# Reading the Interface: A Two-Helix Minibinder on a Pyridoxamine 5'-Phosphate Oxidase Domain

The target is the pyridoxamine 5'-phosphate oxidase N-terminal domain-containing protein.

Target sequence: MSKPAVKPILPEEVEALARAVVQADRFPHLATISGDQPCVRPVSPVRTDGFTVYVANLRSYHKTAEIAANPKVELCYLDDHHDQVRLTGVAEIVTERPVLQEIWDTSPLLRQYLGSLDNPALIIYRIRPTRVRFMREWALEYHDVPLPAGTATTTPPAATAAPAGPTAATGKSGA

Starting binder: GELTKKQREEIEREVDEFAQAAAKLIDAAKEALGDKQQDAPEDLFNYLLIAVDLYGEYLEKKARQ

Predicted starting complex, target first:
């Protein structure tokens, strides 16, 4: 038996520990609902601000109809040490042009595949958290991350840097 | 170390070329699988989003050494 004793998690540490897991797992799983059937798949968030997560989607993909009918979603993150975050939230379509432009400017695949930010196939979801839970490997206990009162925030938390994308490539028009 | 302007421009061009090839692969998968089998093209789209990022990170790492 060589597993070290689990260090207690101080309440003031929970947010930072959860943020580290969210930053470390670049392929979280997104759960949606299709009627009464749970659906899940990996996604590659294009931006994360605190616990607000942005996911690129194309209008023809299955999750489009699922989220339109039921915007309640959950992300599950797992890092290399098996620390976990479950982010329960509500997905909404981003309409703010400056936000779309920043994501576009840092996403070479979106630029090359879609050609224009105005391509009607592009949907960017913003998942606003309603609950964030952290669990350390082997702790068998989830700790809630404090969120602004009652619901998804309308005031962004003070931003810690999301991992910078590896490049800011200039796009080639392909559309 | 810090990347020079020339190095950053070369990395951006390399990443754009890779992203262009990745975009063609998405369309090829969609055509091969048809409209009713969109799970595989959707999964491929998400995998390629991260693959393009990882390629850029690899190039930056190599250039800094």
């Amino acid at each position: 038996m060589s597993k070290p004793a689990v260090k207690p998690i101080l309440p003031e540490e929970v947010e930072a520990l959860a943020r580290a897991v969210v930053q470390a797992d670049r392929f979280p799983h997104l759960a949606t609902i299709s009627g009464d059937q749970p659906c899940v798949r990996p996604v590659s968030p294009v931006r994360t601000d605190g616990f607000t997560v942005y996911v690129a989607n194309l209008r023809s993909y299955h999750k489009t109809a699922e989220i339109a009918a039921n915007p309640k979603v959950e992300l599950c993150y797992l890092d290399d040490h098996h620390d976990q975050v479950r982010l329960t939230g509500v997905a909404e379509i981003v309409t703010e042009r400056p936000v779309l432009q920043e994501i576009w400017d840092t996403s070479p695949l979106l630029r090359q595949y879609l050609g224009s930010l105005d391509n009607p196939a592009l949907i960017i979801y913003r998942i606003r958290p309603t609950r964030v839970r952290f669990m350390r490997e082997w702790a068998l206990e989830y700790h809630d991350v404090p969120l602004p009162a009652g619901t998804a925030t309308t005031t962004p938390p003070a931003a810690t840097a999301a991992p910078a994308g590896p490049t800011a490539a200039t796009g080639k028009s392909g559309a | 170390g810090e990347l020079t302007k020339k190095q950053r421009e070369e990395i951006e061009r390399e990443v754009d070329e890779f992203a262009q090839a990745a975009a063609k692969l998405i369309d090829a998968a969609k055509e091969a699988l048809g409209d009713k089998q969109q799970d595989a093209p959707e999964d491929l789209f998400n995998y390629l989003l991260i693959a393009v990022d990882l390629y850029g990170e690899y190039l930056e790492k190599k250039a800094r050494q």

All structures here are computer models, and each binding effect is a prediction from scoring those modelled interfaces, not a measurement.

## Along helix 1 and the S44 loop

What happens when Q20 on the binder's helix 1 becomes methionine, while D39F and E60Q change the two ends of helix 2?

Prediction: this mutant ranks worse than the starting design, which remains the best design so far. M20 still touches the target's Q112, as Q20 did. D39, however, had a hydrogen bond to the target's H62, and F39 finds no steady contact. A likely reason is that phenylalanine cannot replace that polar link, though the three substitutions were not tested apart. Position 60 has no steady target contact before or after.

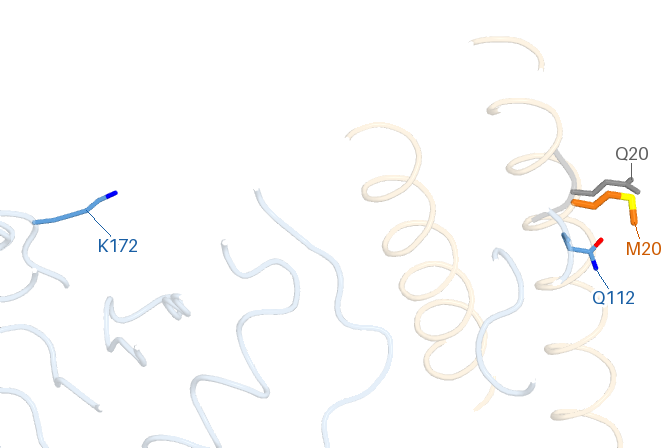
Close-up of Q20M beside the target's Q112 and K172, with the old side chain in gray, the new one in orange and target residues in blue. Only one of the repeated predictions is pictured each time, with dashes for its possible hydrogen bonds; only those that persist from model to model count as bonds in the text.

Can N46, in the middle of helix 2, take the slightly longer glutamine, together with D53P further along?

Prediction: the mutant ranks about level with the best design so far, so neither substitution is carried forward. Q46 keeps N46's contact with V43 and its hydrogen bonds with S44, and its side chain adds one to the backbone of A56. Elsewhere, L49 loses its contact with S44. Position 53 only grazes R26 either way. The extra hydrogen bond brings no visible gain, perhaps because the original side chain already served this polar stretch well.

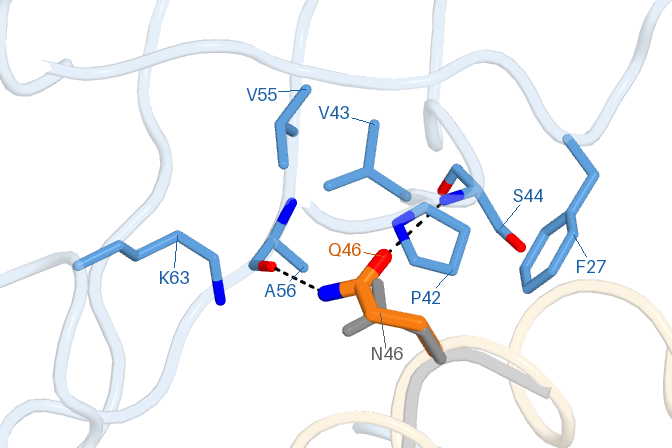
Close-up of N46Q near the target's V43, S44 and A56.

What if charge is added on both helices, with Q20E on helix 1 and Y47R on helix 2, alongside Q38N?

Prediction: the change is computed to be neutral, and the best design so far stays in place. E20 still rests against Q112, and R47 still reaches F27, the target residue that Y47 covered. Q38 had only a marginal contact with H62, which N38 loses. Arginine is long enough to keep touching an aromatic neighbor, which may be why losing the tyrosine ring costs little here.

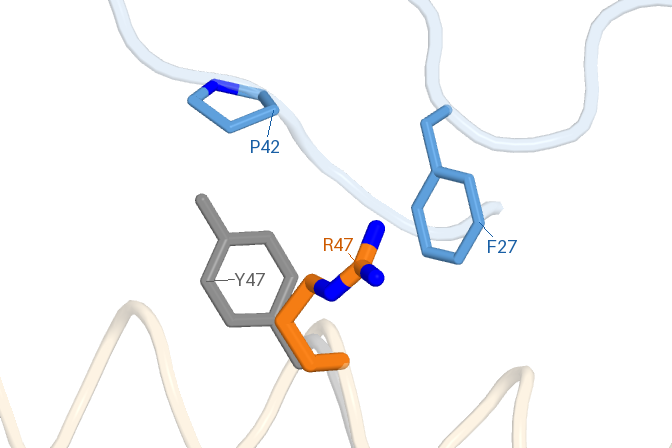
Close-up of Y47R against the target's F27 and P42.

## From Y113 to R111

Does a little more bulk at A23 on helix 1 matter, if I50 on helix 2 is cut back to glycine in the same mutant?

Prediction: A23V with I50G ranks about the same as the best design so far, and is set aside. V23 keeps A23's contacts with Q112 and Y113. I50 had covered R26 and F27; G50 has no side chain to do so, but its backbone hydrogen-bonds to S44, and the binder's L54 now contacts both R26 and F27. D27 loses its hydrogen bond and contact with Y113. These gains and losses may roughly offset each other.

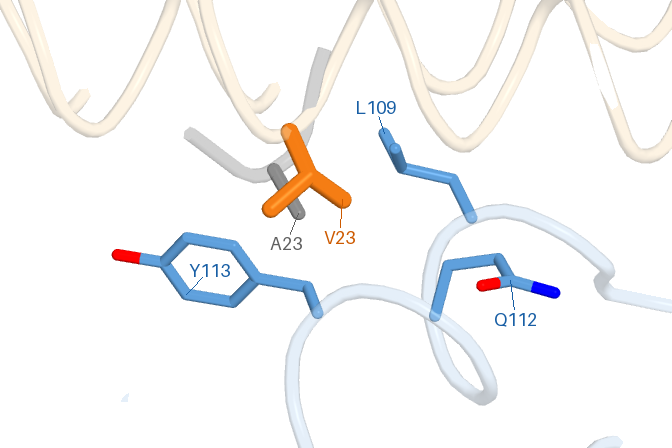
Close-up of A23V facing the target's L109, Q112 and Y113.

How much does the negative charge of D16, on helix 1, contribute? D16N tests it alone.

Prediction: the substitution is predicted to be harmless, with no clear gain, so D16 stays. D16 forms a salt bridge with the target's R111, and N16 replaces it with a hydrogen bond to the same residue. Because nothing else was changed, the comparison is clean: a polar partner for R111 appears to be enough in this model, even without the charge.

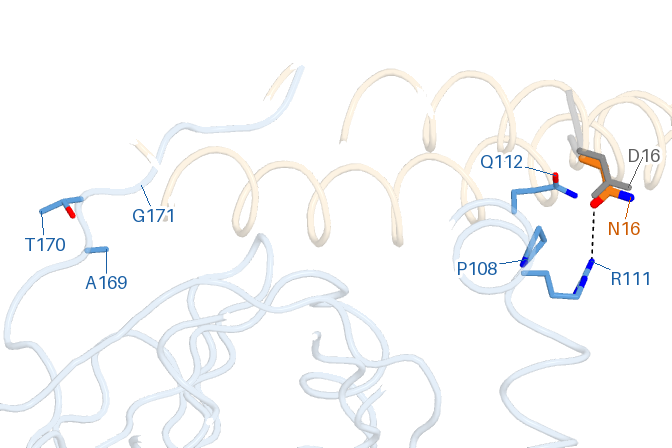
Close-up of D16N near the target's P108, R111 and Q112.

## The L109 and L110 surface

Can neighboring positions 49 and 50 on helix 2 both carry tryptophan?

Prediction: L49W with I50W ranks far lower than the best design so far, which is kept. W49 holds all of L49's contacts, with S44, V46, L109 and L110, and adds A56. W50 keeps F27 but loses R26. Nearby, F45 shifts away from A56 toward L109 and Y113, and N46 loses its backbone hydrogen bond to S44. More contact is evidently not the whole story; two large side chains may be crowding a surface that smaller ones suited. Which tryptophan matters more is unknown.

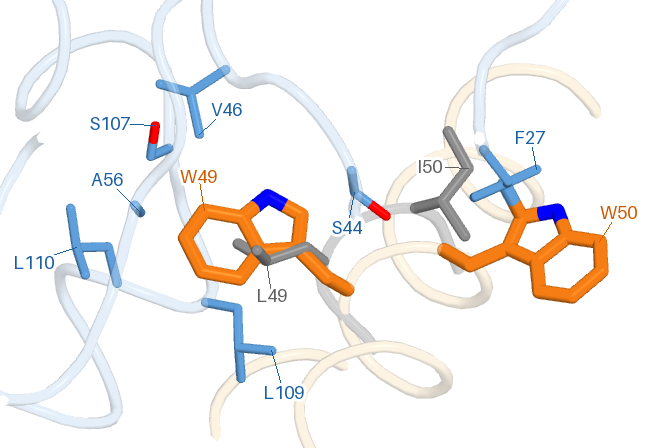
Close-up of L49W and I50W around the target's F27, S44, A56, L109 and L110.

What if helix 1 is reshaped near Y113 with A23G and D27F, while D39K reverses a charge on helix 2?

Prediction: this mutant is computed to be strongly unfavorable, and none of it is carried forward. In the best design so far, A23 touches Q112 and Y113, D27 hydrogen-bonds to Y113, and D39 hydrogen-bonds to H62. For the mutant, the modelling does not settle on a trustworthy placement, so its new contacts cannot be read. The loss of two polar side chains may contribute, but the contacts cannot divide the blame.

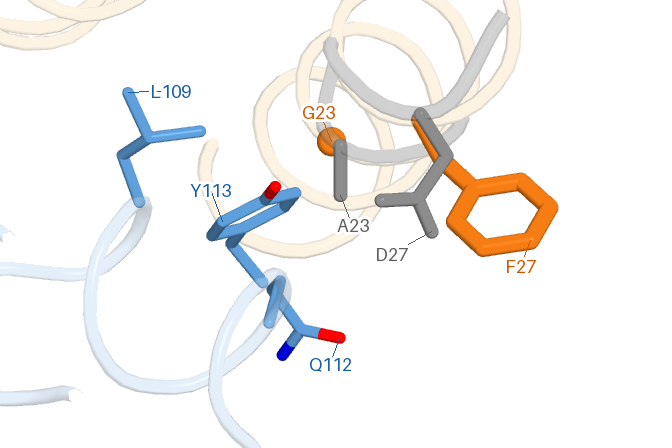
Close-up of A23G and D27F near the target's L109, Q112 and Y113.

## Q112 and P108

Position 20 returns, now by itself: can the shorter threonine stand in for Q20?

Prediction: Q20T ranks level with the best design so far, and Q20 remains. Q20 rests against Q112, while T20 makes a hydrogen bond to it. Both side chains are polar, which may explain why a polar target residue accepts either one.

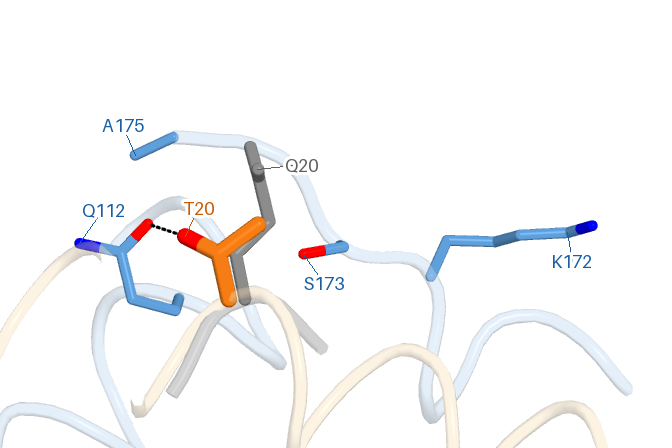
Close-up of Q20T beside the target's Q112, K172 and S173.

Would a larger hydrophobic side chain do more than V52, on helix 2?

Prediction: V52F alone ranks far worse, so valine stays. V52 sits against the target's P108. With phenylalanine the model gives no dependable arrangement of the two proteins, and the new contacts are therefore unknown. Since both residues are hydrophobic, size is the more plausible problem.

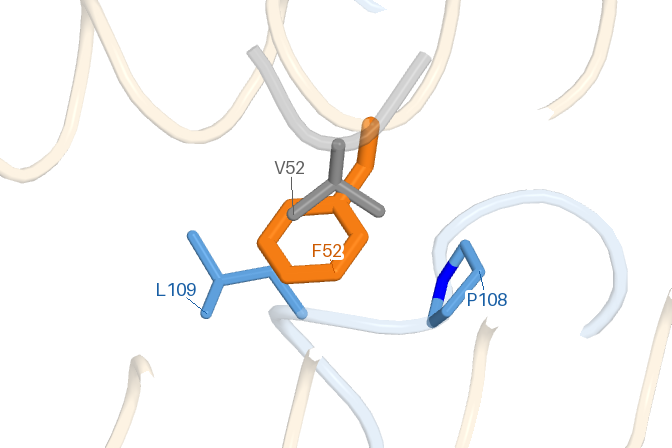
Close-up of V52F near the target's P108 and L109.

## Y61, H62 and K63

What does a broad aromatic side chain do at E42 on helix 2, combined with L49F and the conservative E12D?

Prediction: the mutant ranks lower, and the best design so far is unchanged. E42 touches Y61 and forms a salt bridge with the target's K63. W42 spreads over A56, N57, L58, Y61 and Y113, but the salt bridge is gone. F49 keeps S44, V46 and L109 while losing L110. Position 12 has no steady contact either way. Giving up the charge pairing with K63 is a reasonable suspect, although L49F could share the cost.

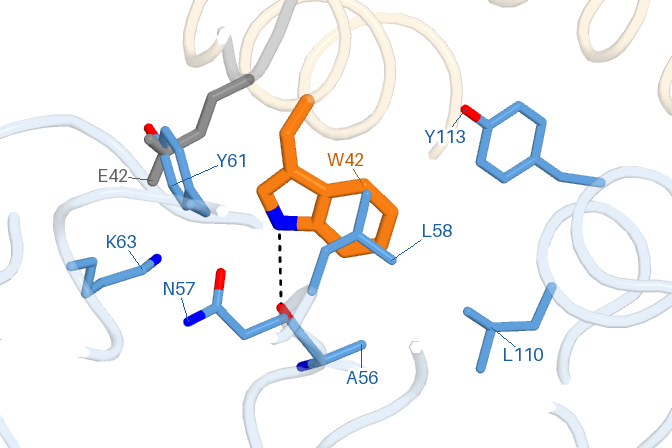
Close-up of E42W among the target's Y61, K63, L58 and Y113.

I50G appears again, this time with a lysine at position 20. How does Q20K with I50G compare?

Prediction: this mutant ranks better and becomes the best design so far, so K20 and G50 are carried forward. K20 still rests against Q112. G50 gives up I50's contacts with R26 and F27 for a backbone hydrogen bond to S44, and L54 picks up contact with R26. N46 exchanges its hydrogen bonds with S44 for one to the backbone of P42. I50G with A23V was neutral, so glycine alone cannot be given the credit; the contacts leave the split open.

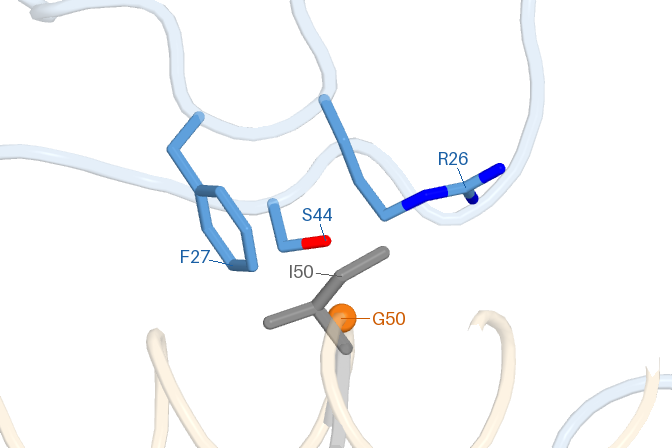
Close-up of I50G near the target's R26, F27 and S44.

Does swapping one flexible hydrophobic residue for another matter at L48, on helix 2?

Prediction: L48M makes no real difference in rank, and L48 is kept. Both side chains only brush L109. F45 gains contact with Y113 while Q38 loses H62. With so little target surface at this position, a small effect is unsurprising.

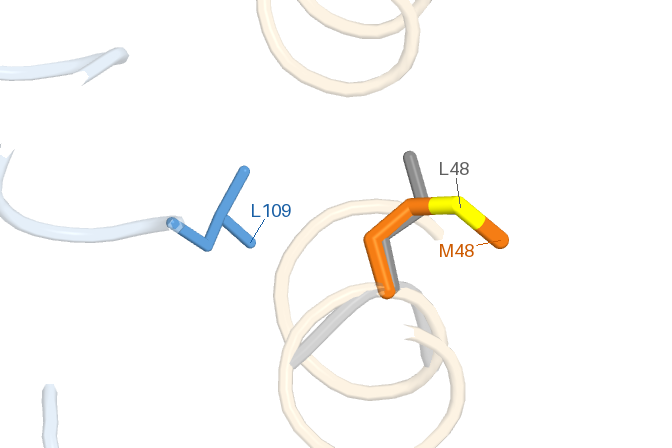
Close-up of L48M near the target's L109.

Can a purely hydrophobic residue replace E42, with K20 shortened to serine at the same time?

Prediction: K20S with E42L is computed to be unfavorable, so K20 and E42 both stay. E42 touches Y61, hydrogen-bonds to the backbone of H62 and pairs with K63. L42 contacts L58 and Y61 but cannot form either polar link. S20 still touches Q112. Losing the negative charge opposite K63 probably matters, as it may have with tryptophan, but here too another substitution came along.

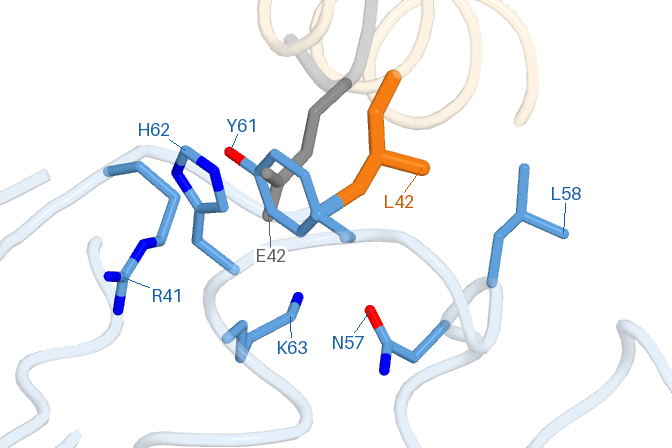
Close-up of E42L near the target's L58, Y61, H62 and K63.

## The middle and the start of helix 2

What if F45, in the middle of helix 2, becomes a charged lysine, with D53F added nearby?

Prediction: the mutant ranks far worse, and the best design so far holds. F45 covers A56, L58, Y61 and L110. K45 keeps only L58 from that set and adds a hydrogen bond to the backbone of A56. F53 now contacts R26, but E57 loses its salt bridge with that residue. Placing a charge on a largely hydrophobic patch is the likeliest cost, with D53F a possible contributor.

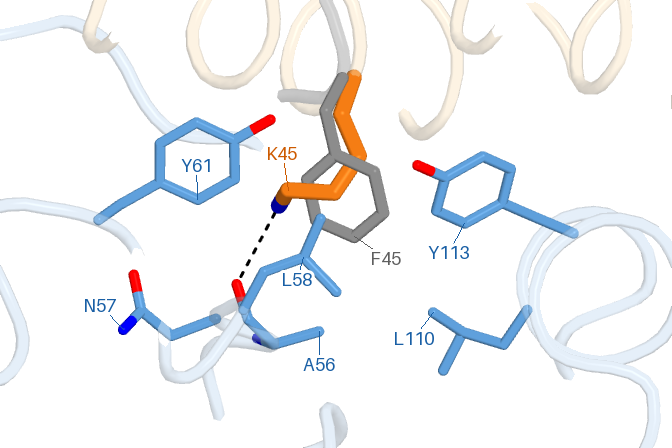
Close-up of F45K over the target's A56, L58, Y61 and L110.

Near the start of helix 2, what does P41 do that isoleucine would not?

Prediction: P41I, tested alone, ranks higher, and I41 joins the best design so far. The contacts do not explain it. Both residues only skim Y61, and elsewhere D27 loses its contact with Y113 and N46 its hydrogen bond to the backbone of P42.

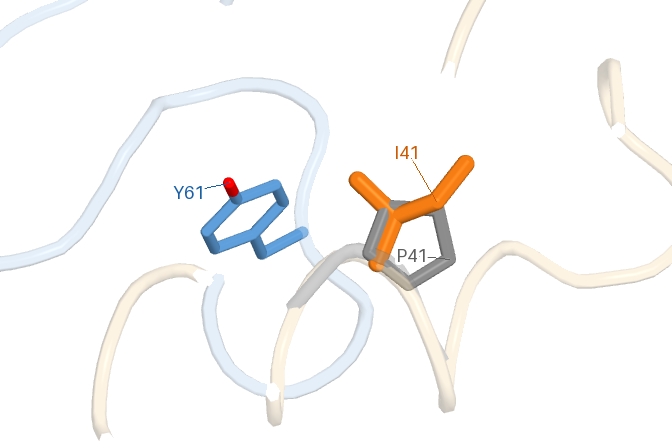
Close-up of P41I near the target's Y61.

Finally, how do K20R, K30V and N46Q fare together on that background?

Prediction: they are computed to be favorable, and all three are carried forward. R20 keeps both the positive charge and the contact with Q112. V30, like K30, only skirts Y113. Q46 keeps V43 and adds side-chain hydrogen bonds to the backbones of S44 and A56, while D27 loses its hydrogen bond to Y113. The longer reach of glutamine may help, but N46Q was neutral in its earlier pairing, so the gain cannot be assigned to it.

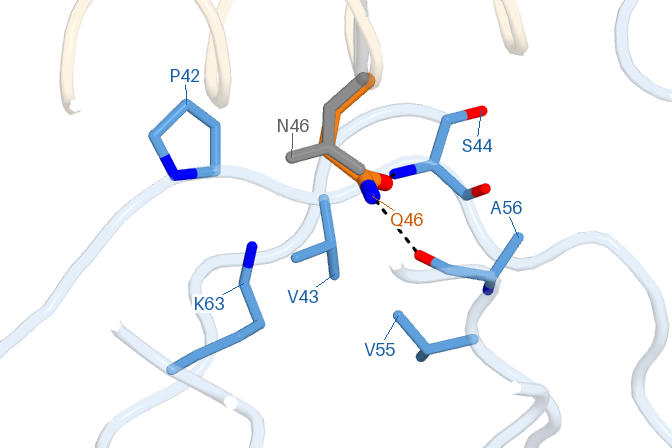
Close-up of N46Q near the target's V43, S44 and A56.

This last mutant is the best overall, and it is predicted to rank far above the starting design. It carries Q20R, K30V, P41I, N46Q and I50G.

Final binder: GELTKKQREEIEREVDEFARAAAKLIDAAVEALGDKQQDAIEDLFQYLLGAVDLYGEYLEKKARQ

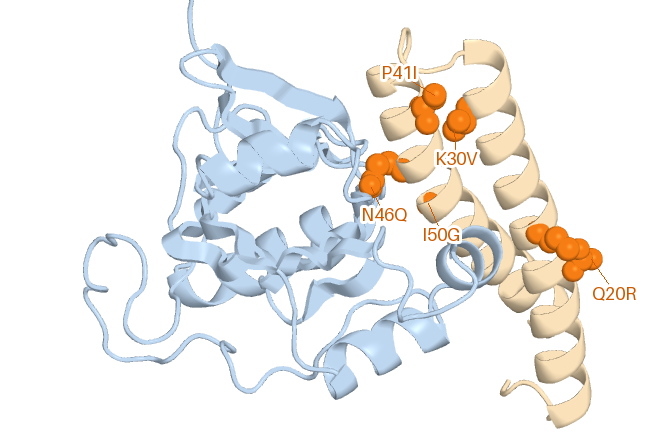
The whole final complex, with the target in pale blue, the binder in pale orange and the side chains that differ from the start as orange spheres.

## What this target wants from a binder

The predictions favor a hydrophobic center on helix 2. F45 covers A56, L58, Y61 and L110, L49 meets V46, L109 and L110, and V52 sits on P108. Phenylalanine at 52 is the clearest warning against excess size, because it was tested alone. Tryptophan or phenylalanine at 49 and lysine at 45 also appear only in lower-ranked mutants, though always with other changes.

Around that center, the predictions favor matching polar partners. E42 answers K63 and H62, and both hydrophobic replacements came with a lower rank. D39 pairs with H62, and its replacements also fell in losing combinations. Opposite R111, aspartate and asparagine look interchangeable.

Other positions are more forgiving. Position 20 accepts several side chains against Q112; lysine and arginine appear in the improved designs, but never alone. Glycine at 50 and glutamine at 46 each have one neutral and one favorable outcome, so they are reasonable choices rather than proven causes. Isoleucine at 41 is favored on its own, for reasons the contacts do not show.

The broad lesson is to avoid trading a fitted polar link for sheer hydrophobic area, and to avoid assuming that a larger side chain will be a better one.